# Shaping an antibody interface against the copper chaperone CopZ

How does an antibody get a grip on a surface where charged side chains sit right beside oily ones? Burying a hydrocarbon is usually favorable, but burying a charge strips away its water, and something has to compensate. That was the problem posed by this largely helical site on CopZ, a copper chaperone from Clostridia.

The target sequence was: MEKKLLIEGMSCNHCVNHVRTALTEDIKGVEVREVSLDGKYAIVNMDDSVKEEELKALIEDLGFQLIAIQ

The starting antibody Fv was: VH: QVQLQQSGPGLVKPSQTLSLTCGISGDSITSSFIVWNWLRQSPSRGLEWLGRTGQGLFPRNDYAVSMKSRITINPDTSRNQFSLQLNSVTPEDTAVYYCARFQRYGSSGDPEGFDVWGRGTLVTVSS VL: QSVLTQPPSASGTPGQRVTISCSGSSSNSGLDPINWYQQVPGKPPKLLIYYDDERPSGVSDRFSGSKSGTSASLAISGLQSEDEADYYCEARDLSLRVTVFGGGTKLTVL

All the structures and outcomes here are model predictions, untested by experiment. HC and LC mark the antibody's heavy and light chains, each numbered sequentially, and residues without those labels belong to the target. In each round a script altered the template, meaning the best design so far, and the variant was compared with it.

## Round 1: HC R104Q

HC R104Q was predicted to be strongly deleterious. The arginine, in CDR-H3, had formed salt bridges with the target's E25 and D26. With glutamine, the complex could no longer be placed reliably, so there were no new contacts to interpret. Glutamine can donate hydrogen bonds but has no charge, which suggested that this acidic pair needed a positive partner. The starting design remained the template.

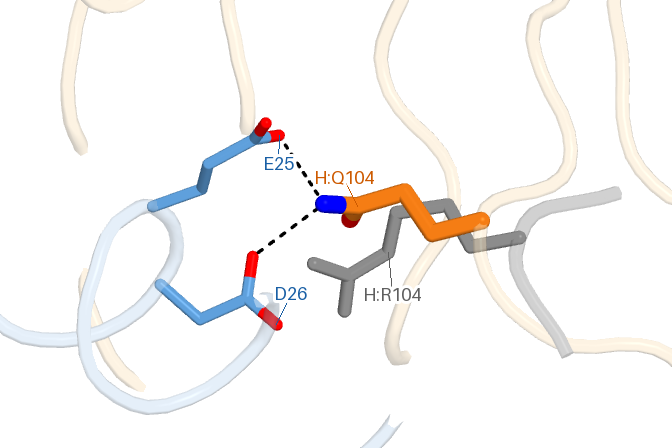
HC R104Q near the target's E25 and D26, with the old side chain in gray, the new one in orange and target residues in blue. Dashes in these pictures mark polar contacts in a single prediction; the text follows the consensus of the predictions, so the two can differ.

## Round 2: HC L57P and HC E112Q

With HC L57P and HC E112Q together, computed binding went down. The leucine in CDR-H2 had rested against A57 and D61, whereas proline only grazed D61. In CDR-H3, the glutamate had hydrogen-bonded to H18, and glutamine found no lasting partner. Either loss could have been responsible, as could proline's constraint on the backbone. Neither change was kept.

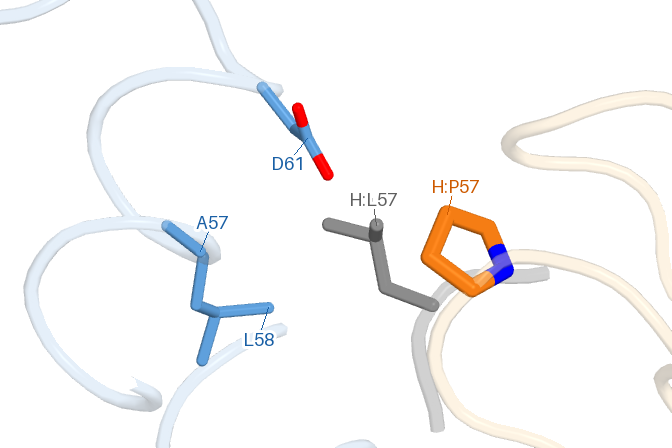
HC L57P beside the target's A57, L58 and D61.

## Round 3: HC Y105W

HC Y105W ranked higher and became the template. The tyrosine in CDR-H3 had lain against H18, T21, A22 and L62 and hydrogen-bonded to the backbone of A22. Tryptophan kept the packing with H18, A22 and L62, but gave up the hydrogen bond and the T21 contact. HC F33 also lost its packing with D61 and L62.

So why the gain? The contacts alone did not explain it, though the broader indole ring may have covered this partly nonpolar patch better.

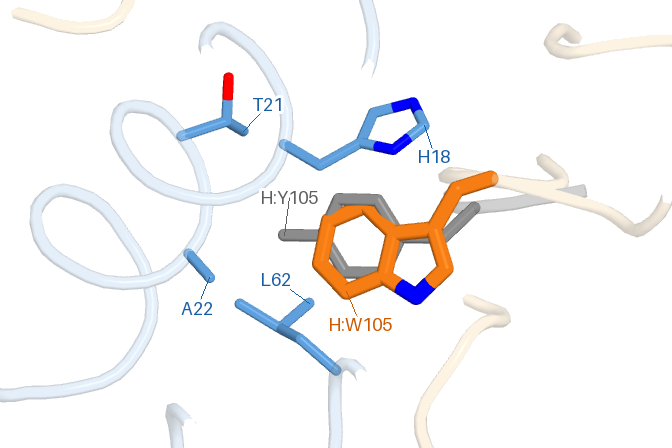
HC Y105W among the target's H18, T21, A22 and L62.

## Round 4: HC Q103Y

HC Q103Y was predicted to be neutral. Neither side chain at this CDR-H3 position made a persistent contact with the target, although HC W105 now reached T21. The added ring apparently had nothing on CopZ to engage, and glutamine stayed.

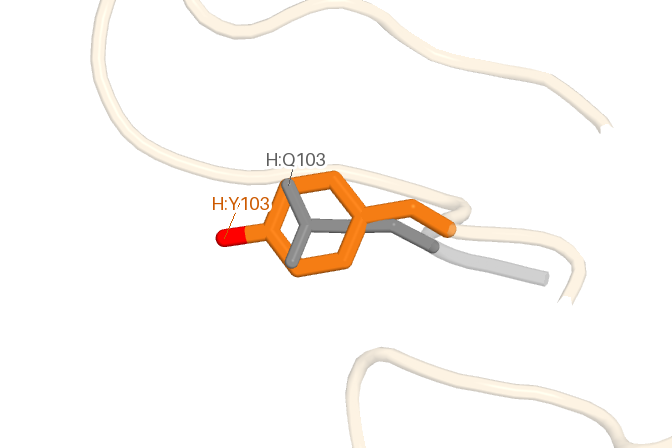
HC Q103Y, with no target residue close enough to be drawn.

## Round 5: HC L57V

The modelled interface deteriorated with HC L57V. Where leucine had met A57 and D61, the shorter valine merely brushed D61. HC F58 lost I27 as well, while HC W105 gained T21. Valine is still hydrophobic, so the likely problem was reach, a reading that also fitted the earlier proline. Leucine was retained.

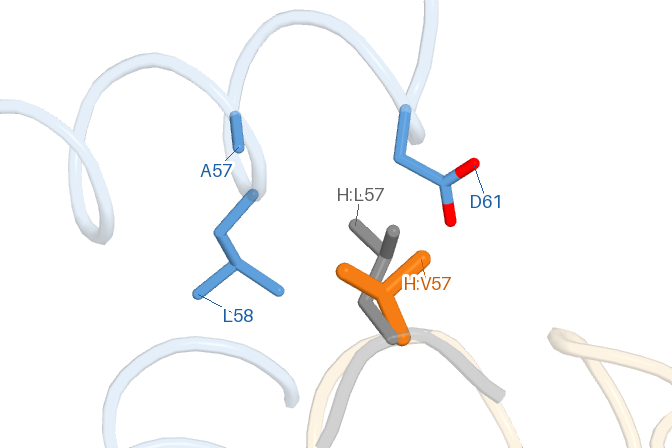
HC L57V beside the target's A57, L58 and D61.

## Round 6: HC F58L

Computed binding fell sharply with HC F58L. The CDR-H2 phenylalanine had nestled among D26, I27, E54 and L58. Leucine held on to D26 and I27 and picked up K28, but lost E54 and L58. Next door, HC L57 traded A57 and D61 for D26, and HC W105 gained T21. The smaller, branched side chain seemed unable to span the gap between the target's I27 and L58, and the change was dropped.

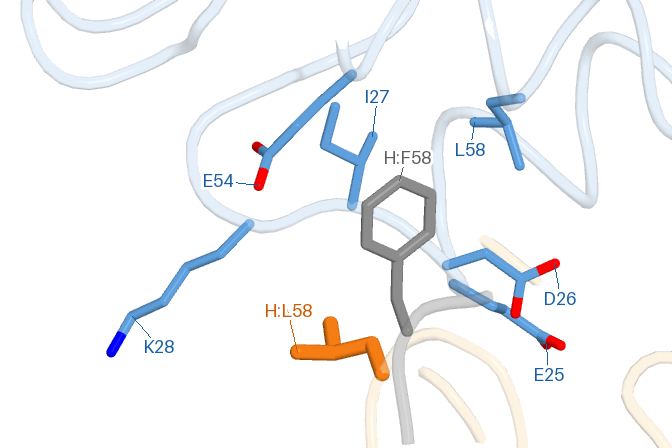
HC F58L with the target's D26, I27, K28, E54 and L58.

## Round 7: LC P33A

LC P33A was expected to hurt, and was not adopted. In the template, this CDR-L1 proline made only light contact with N17, and alanine made none that persisted. So small a loss hardly accounted for the result. Proline restricts the backbone, and it may have helped hold the loop in shape.

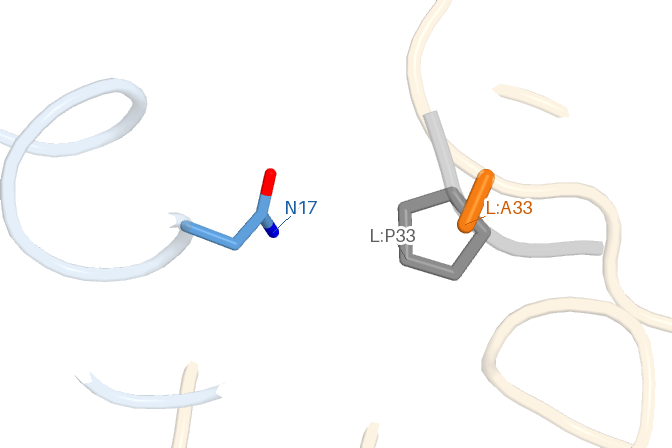
LC P33A near the target's N17.

## Round 8: HC F58M

HC F58M ranked far lower. Of the phenylalanine's partners, methionine kept D26 and lost I27, E54 and L58. The antibody shifted on the target, and HC L57 came away from A57 and D61. A flexible hydrophobic chain had fared as poorly as a branched one, which pointed to a need for a flat, rigid ring. Phenylalanine stayed.

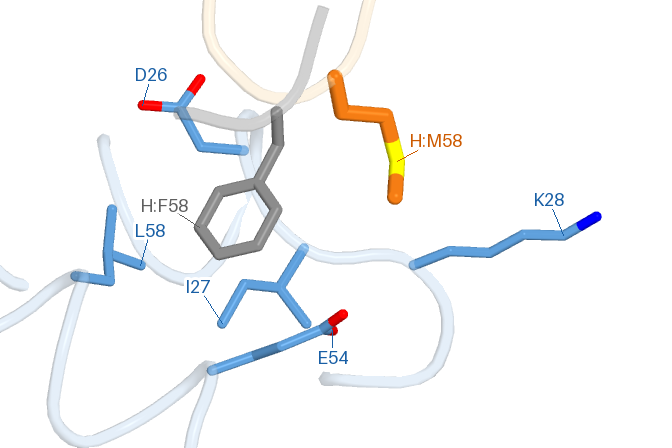
HC F58M with the target's D26, I27, E54 and L58.

## Round 9: HC S32Y

With HC S32Y, the modelled interface deteriorated badly. In the template, this CDR-H1 serine hydrogen-bonded to D61, whereas tyrosine simply leaned against it. Meanwhile HC L57 lost D61 and HC F58 lost L58. The bulky ring probably crowded those neighbors, besides removing a well-placed hydroxyl from the carboxylate. The template was unchanged.

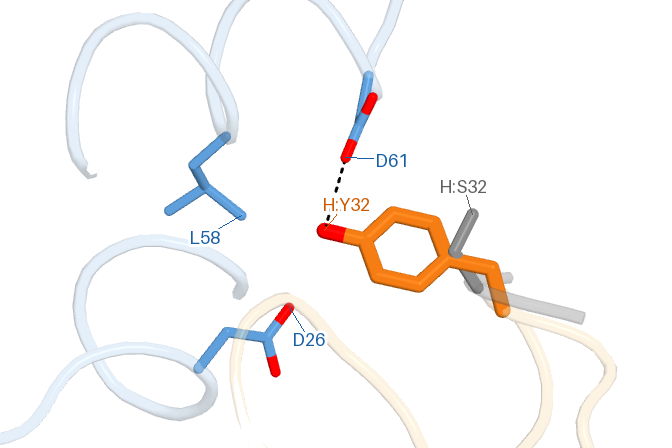
HC S32Y near the target's D26, L58 and D61.

## Round 10: LC R97K

LC R97K was predicted to be beneficial and was carried forward. The CDR-L3 arginine had hydrogen-bonded to the backbone of E25, while lysine made only glancing contact with T24 and E25. Those contacts offered no clear reason for a gain. Lysine kept the positive charge near an acidic surface, and its slimmer tip may have been easier to accommodate.

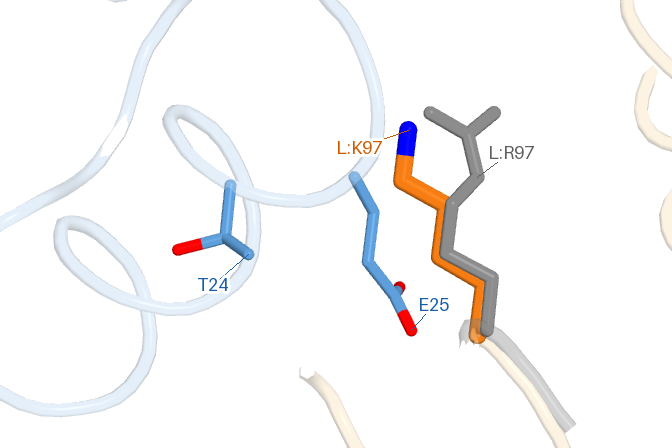
LC R97K beside the target's T24 and E25.

## Round 11: HC F33H and HC R60H

Computed binding went up with HC F33H and HC R60H, and both entered the template. In CDR-H1, phenylalanine had only skimmed D61. Histidine sat against it and hydrogen-bonded to both its side chain and its backbone, as a ring with polar nitrogens can. In CDR-H2, arginine had lain along E25 and bonded to its backbone, and the new histidine rested against D26 instead.

Elsewhere, the hydrogen bond from HC S32 to D61 showed up again, LC L94 reached T24, and LC K97 bonded to the T24 backbone. Because the changes arrived together, neither could take the credit alone.

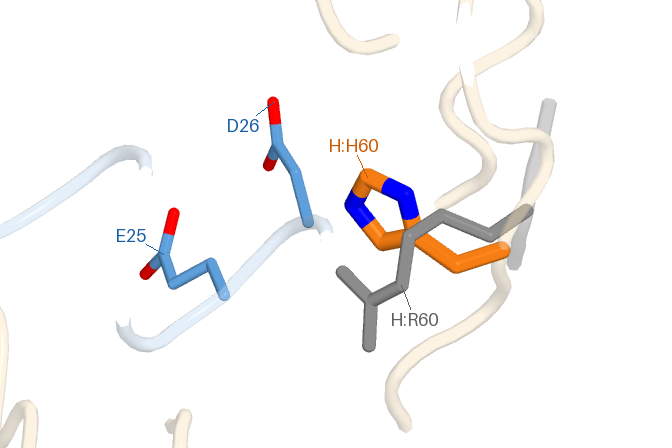
HC R60H beside the target's E25 and D26.

## Round 12: LC L31A

LC L31A left computed binding essentially unchanged. The CDR-L1 leucine had just brushed N17, and alanine just brushed R20. This position at the rim apparently contributed little with either side chain, and the template kept leucine.

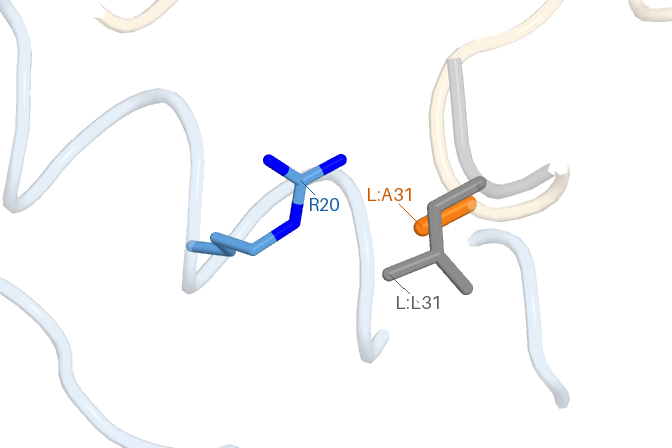
LC L31A near the target's R20.

## Round 13: LC D32E

LC D32E ranked level with the template and was set aside. The CDR-L1 aspartate had formed a salt bridge with R20. The longer glutamate lost that bridge and only grazed N17, and LC L94 lost T24. The bridge may have been worth little, as often happens when water competes for exposed charges.

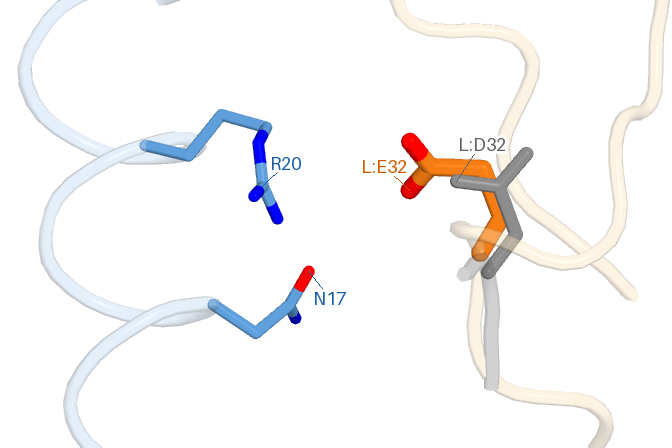
LC D32E near the target's N17 and R20.

## Round 14: HC F58Y

The prediction for HC F58Y was neutral. Tyrosine preserved the packing with I27, E54 and L58, gave up D26, and added a hydrogen bond to the backbone of E54. HC H60 gained E25, while HC H33 lost its bond to the D61 backbone. Set against leucine and methionine, this supported the idea that the aromatic ring was what mattered. The hydroxyl brought no net gain, so phenylalanine remained.

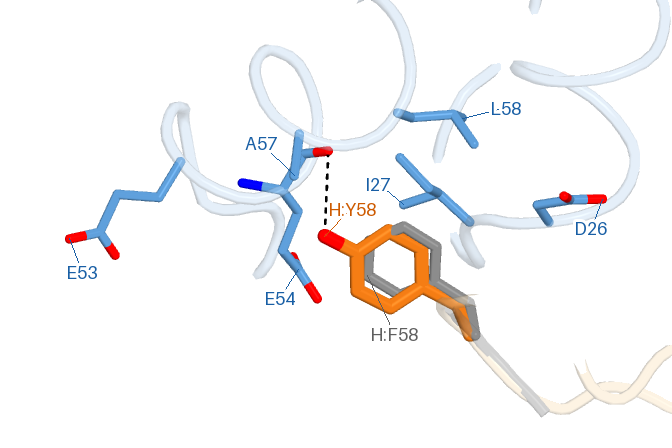
HC F58Y among the target's D26, I27, E54 and L58.

## Round 15: HC H60N

With HC H60N, the modelled interface neither improved nor deteriorated. Histidine had rested against D26, and asparagine only lightly touched E25 and D26. The ring's packing therefore seemed dispensable, though the template retained it.

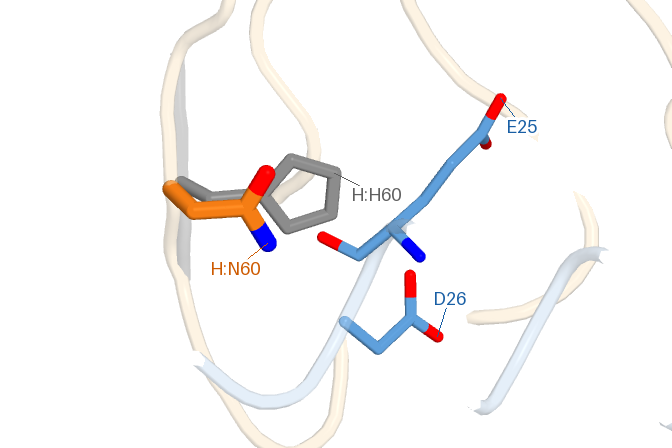
HC H60N beside the target's E25 and D26.

## Round 16: HC H33N

HC H33N was expected neither to help nor to hurt. Asparagine lost the histidine's packing and hydrogen bonds with D61 and formed nothing stable in their place. HC W105 also lost T21, and LC D32 lost its bridge to R20. The contacts did not explain this tolerance, and it cautioned against attributing the gain in round 11 to the histidine's bonds. Histidine stayed.

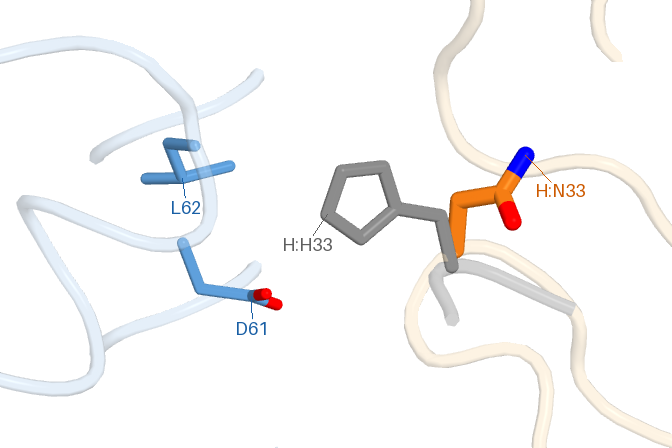
HC H33N near the target's D61 and L62.

## Round 17: LC E54F

Computed binding held steady with LC E54F. The CDR-L2 glutamate had lain against H14, which phenylalanine hardly reached. Instead, HC E112 moved into contact with H14 and hydrogen-bonded to it, perhaps offsetting the loss. The change was not taken up.

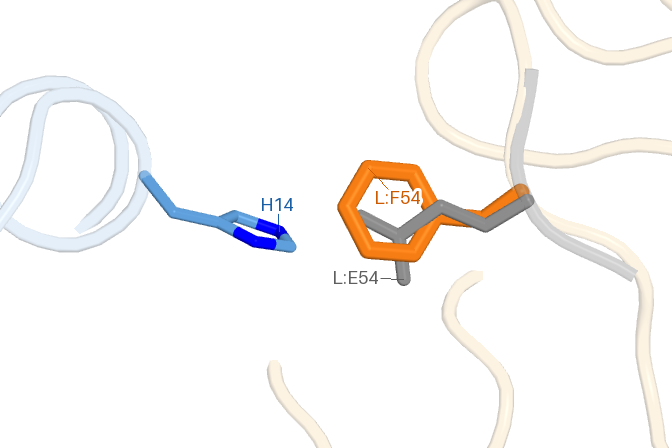
LC E54F near the target's H14.

## Round 18: LC L94I

LC L94I was predicted to make little difference. Like the CDR-L3 leucine, isoleucine lay across R20, T21, T24 and E25, although LC K97 lost its bond to the T24 backbone. This stretch of helix seemed to accept either branching pattern, and leucine was kept.

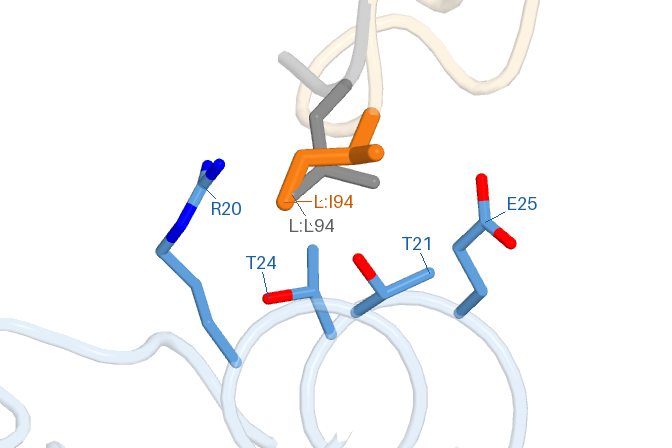
LC L94I against the target's R20, T21, T24 and E25.

## The resulting design

The best design was the template from round 11, carrying HC Y105W, LC R97K, HC F33H and HC R60H. It ranked far higher than the start, and its interface was predicted with confidence.

Its sequence was: VH: QVQLQQSGPGLVKPSQTLSLTCGISGDSITSSHIVWNWLRQSPSRGLEWLGRTGQGLFPHNDYAVSMKSRITINPDTSRNQFSLQLNSVTPEDTAVYYCARFQRWGSSGDPEGFDVWGRGTLVTVSS VL: QSVLTQPPSASGTPGQRVTISCSGSSSNSGLDPINWYQQVPGKPPKLLIYYDDERPSGVSDRFSGSKSGTSASLAISGLQSEDEADYYCEARDLSLKVTVFGGGTKLTVL

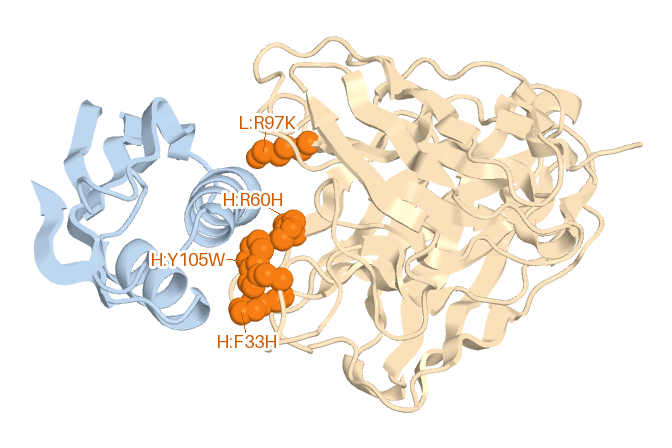
The whole final complex, with the target in pale blue, the antibody in pale orange and the side chains that differ from the start as orange spheres.

## What this target asked of a binder

The predictions favored a positive charge at HC 104, facing the target's E25 and D26. HC R52 and LC R92 also bridged to E25, though neither was varied. They favored aromatic rings on the nonpolar patches: phenylalanine or tyrosine at HC 58 against I27 and L58, and tryptophan at HC 105 over H18, A22 and L62.

Near D61, they preferred leucine's reach at HC 57 and a small, hydrogen-bonding serine at HC 32. Proline did better than alanine at LC 33, and lysine better than arginine at LC 97. The histidines at HC 33 and HC 60 were favored as a pair, yet either could become asparagine. The substitutions tried at HC 103 and at LC 31, 32, 54 and 94 mattered little.

Above all, the predictions argued against neutralizing HC R104, removing the ring at HC 58, or putting bulk at HC 32. Nor did they consistently reward hydrogen bonds, since some favorable changes gave one up.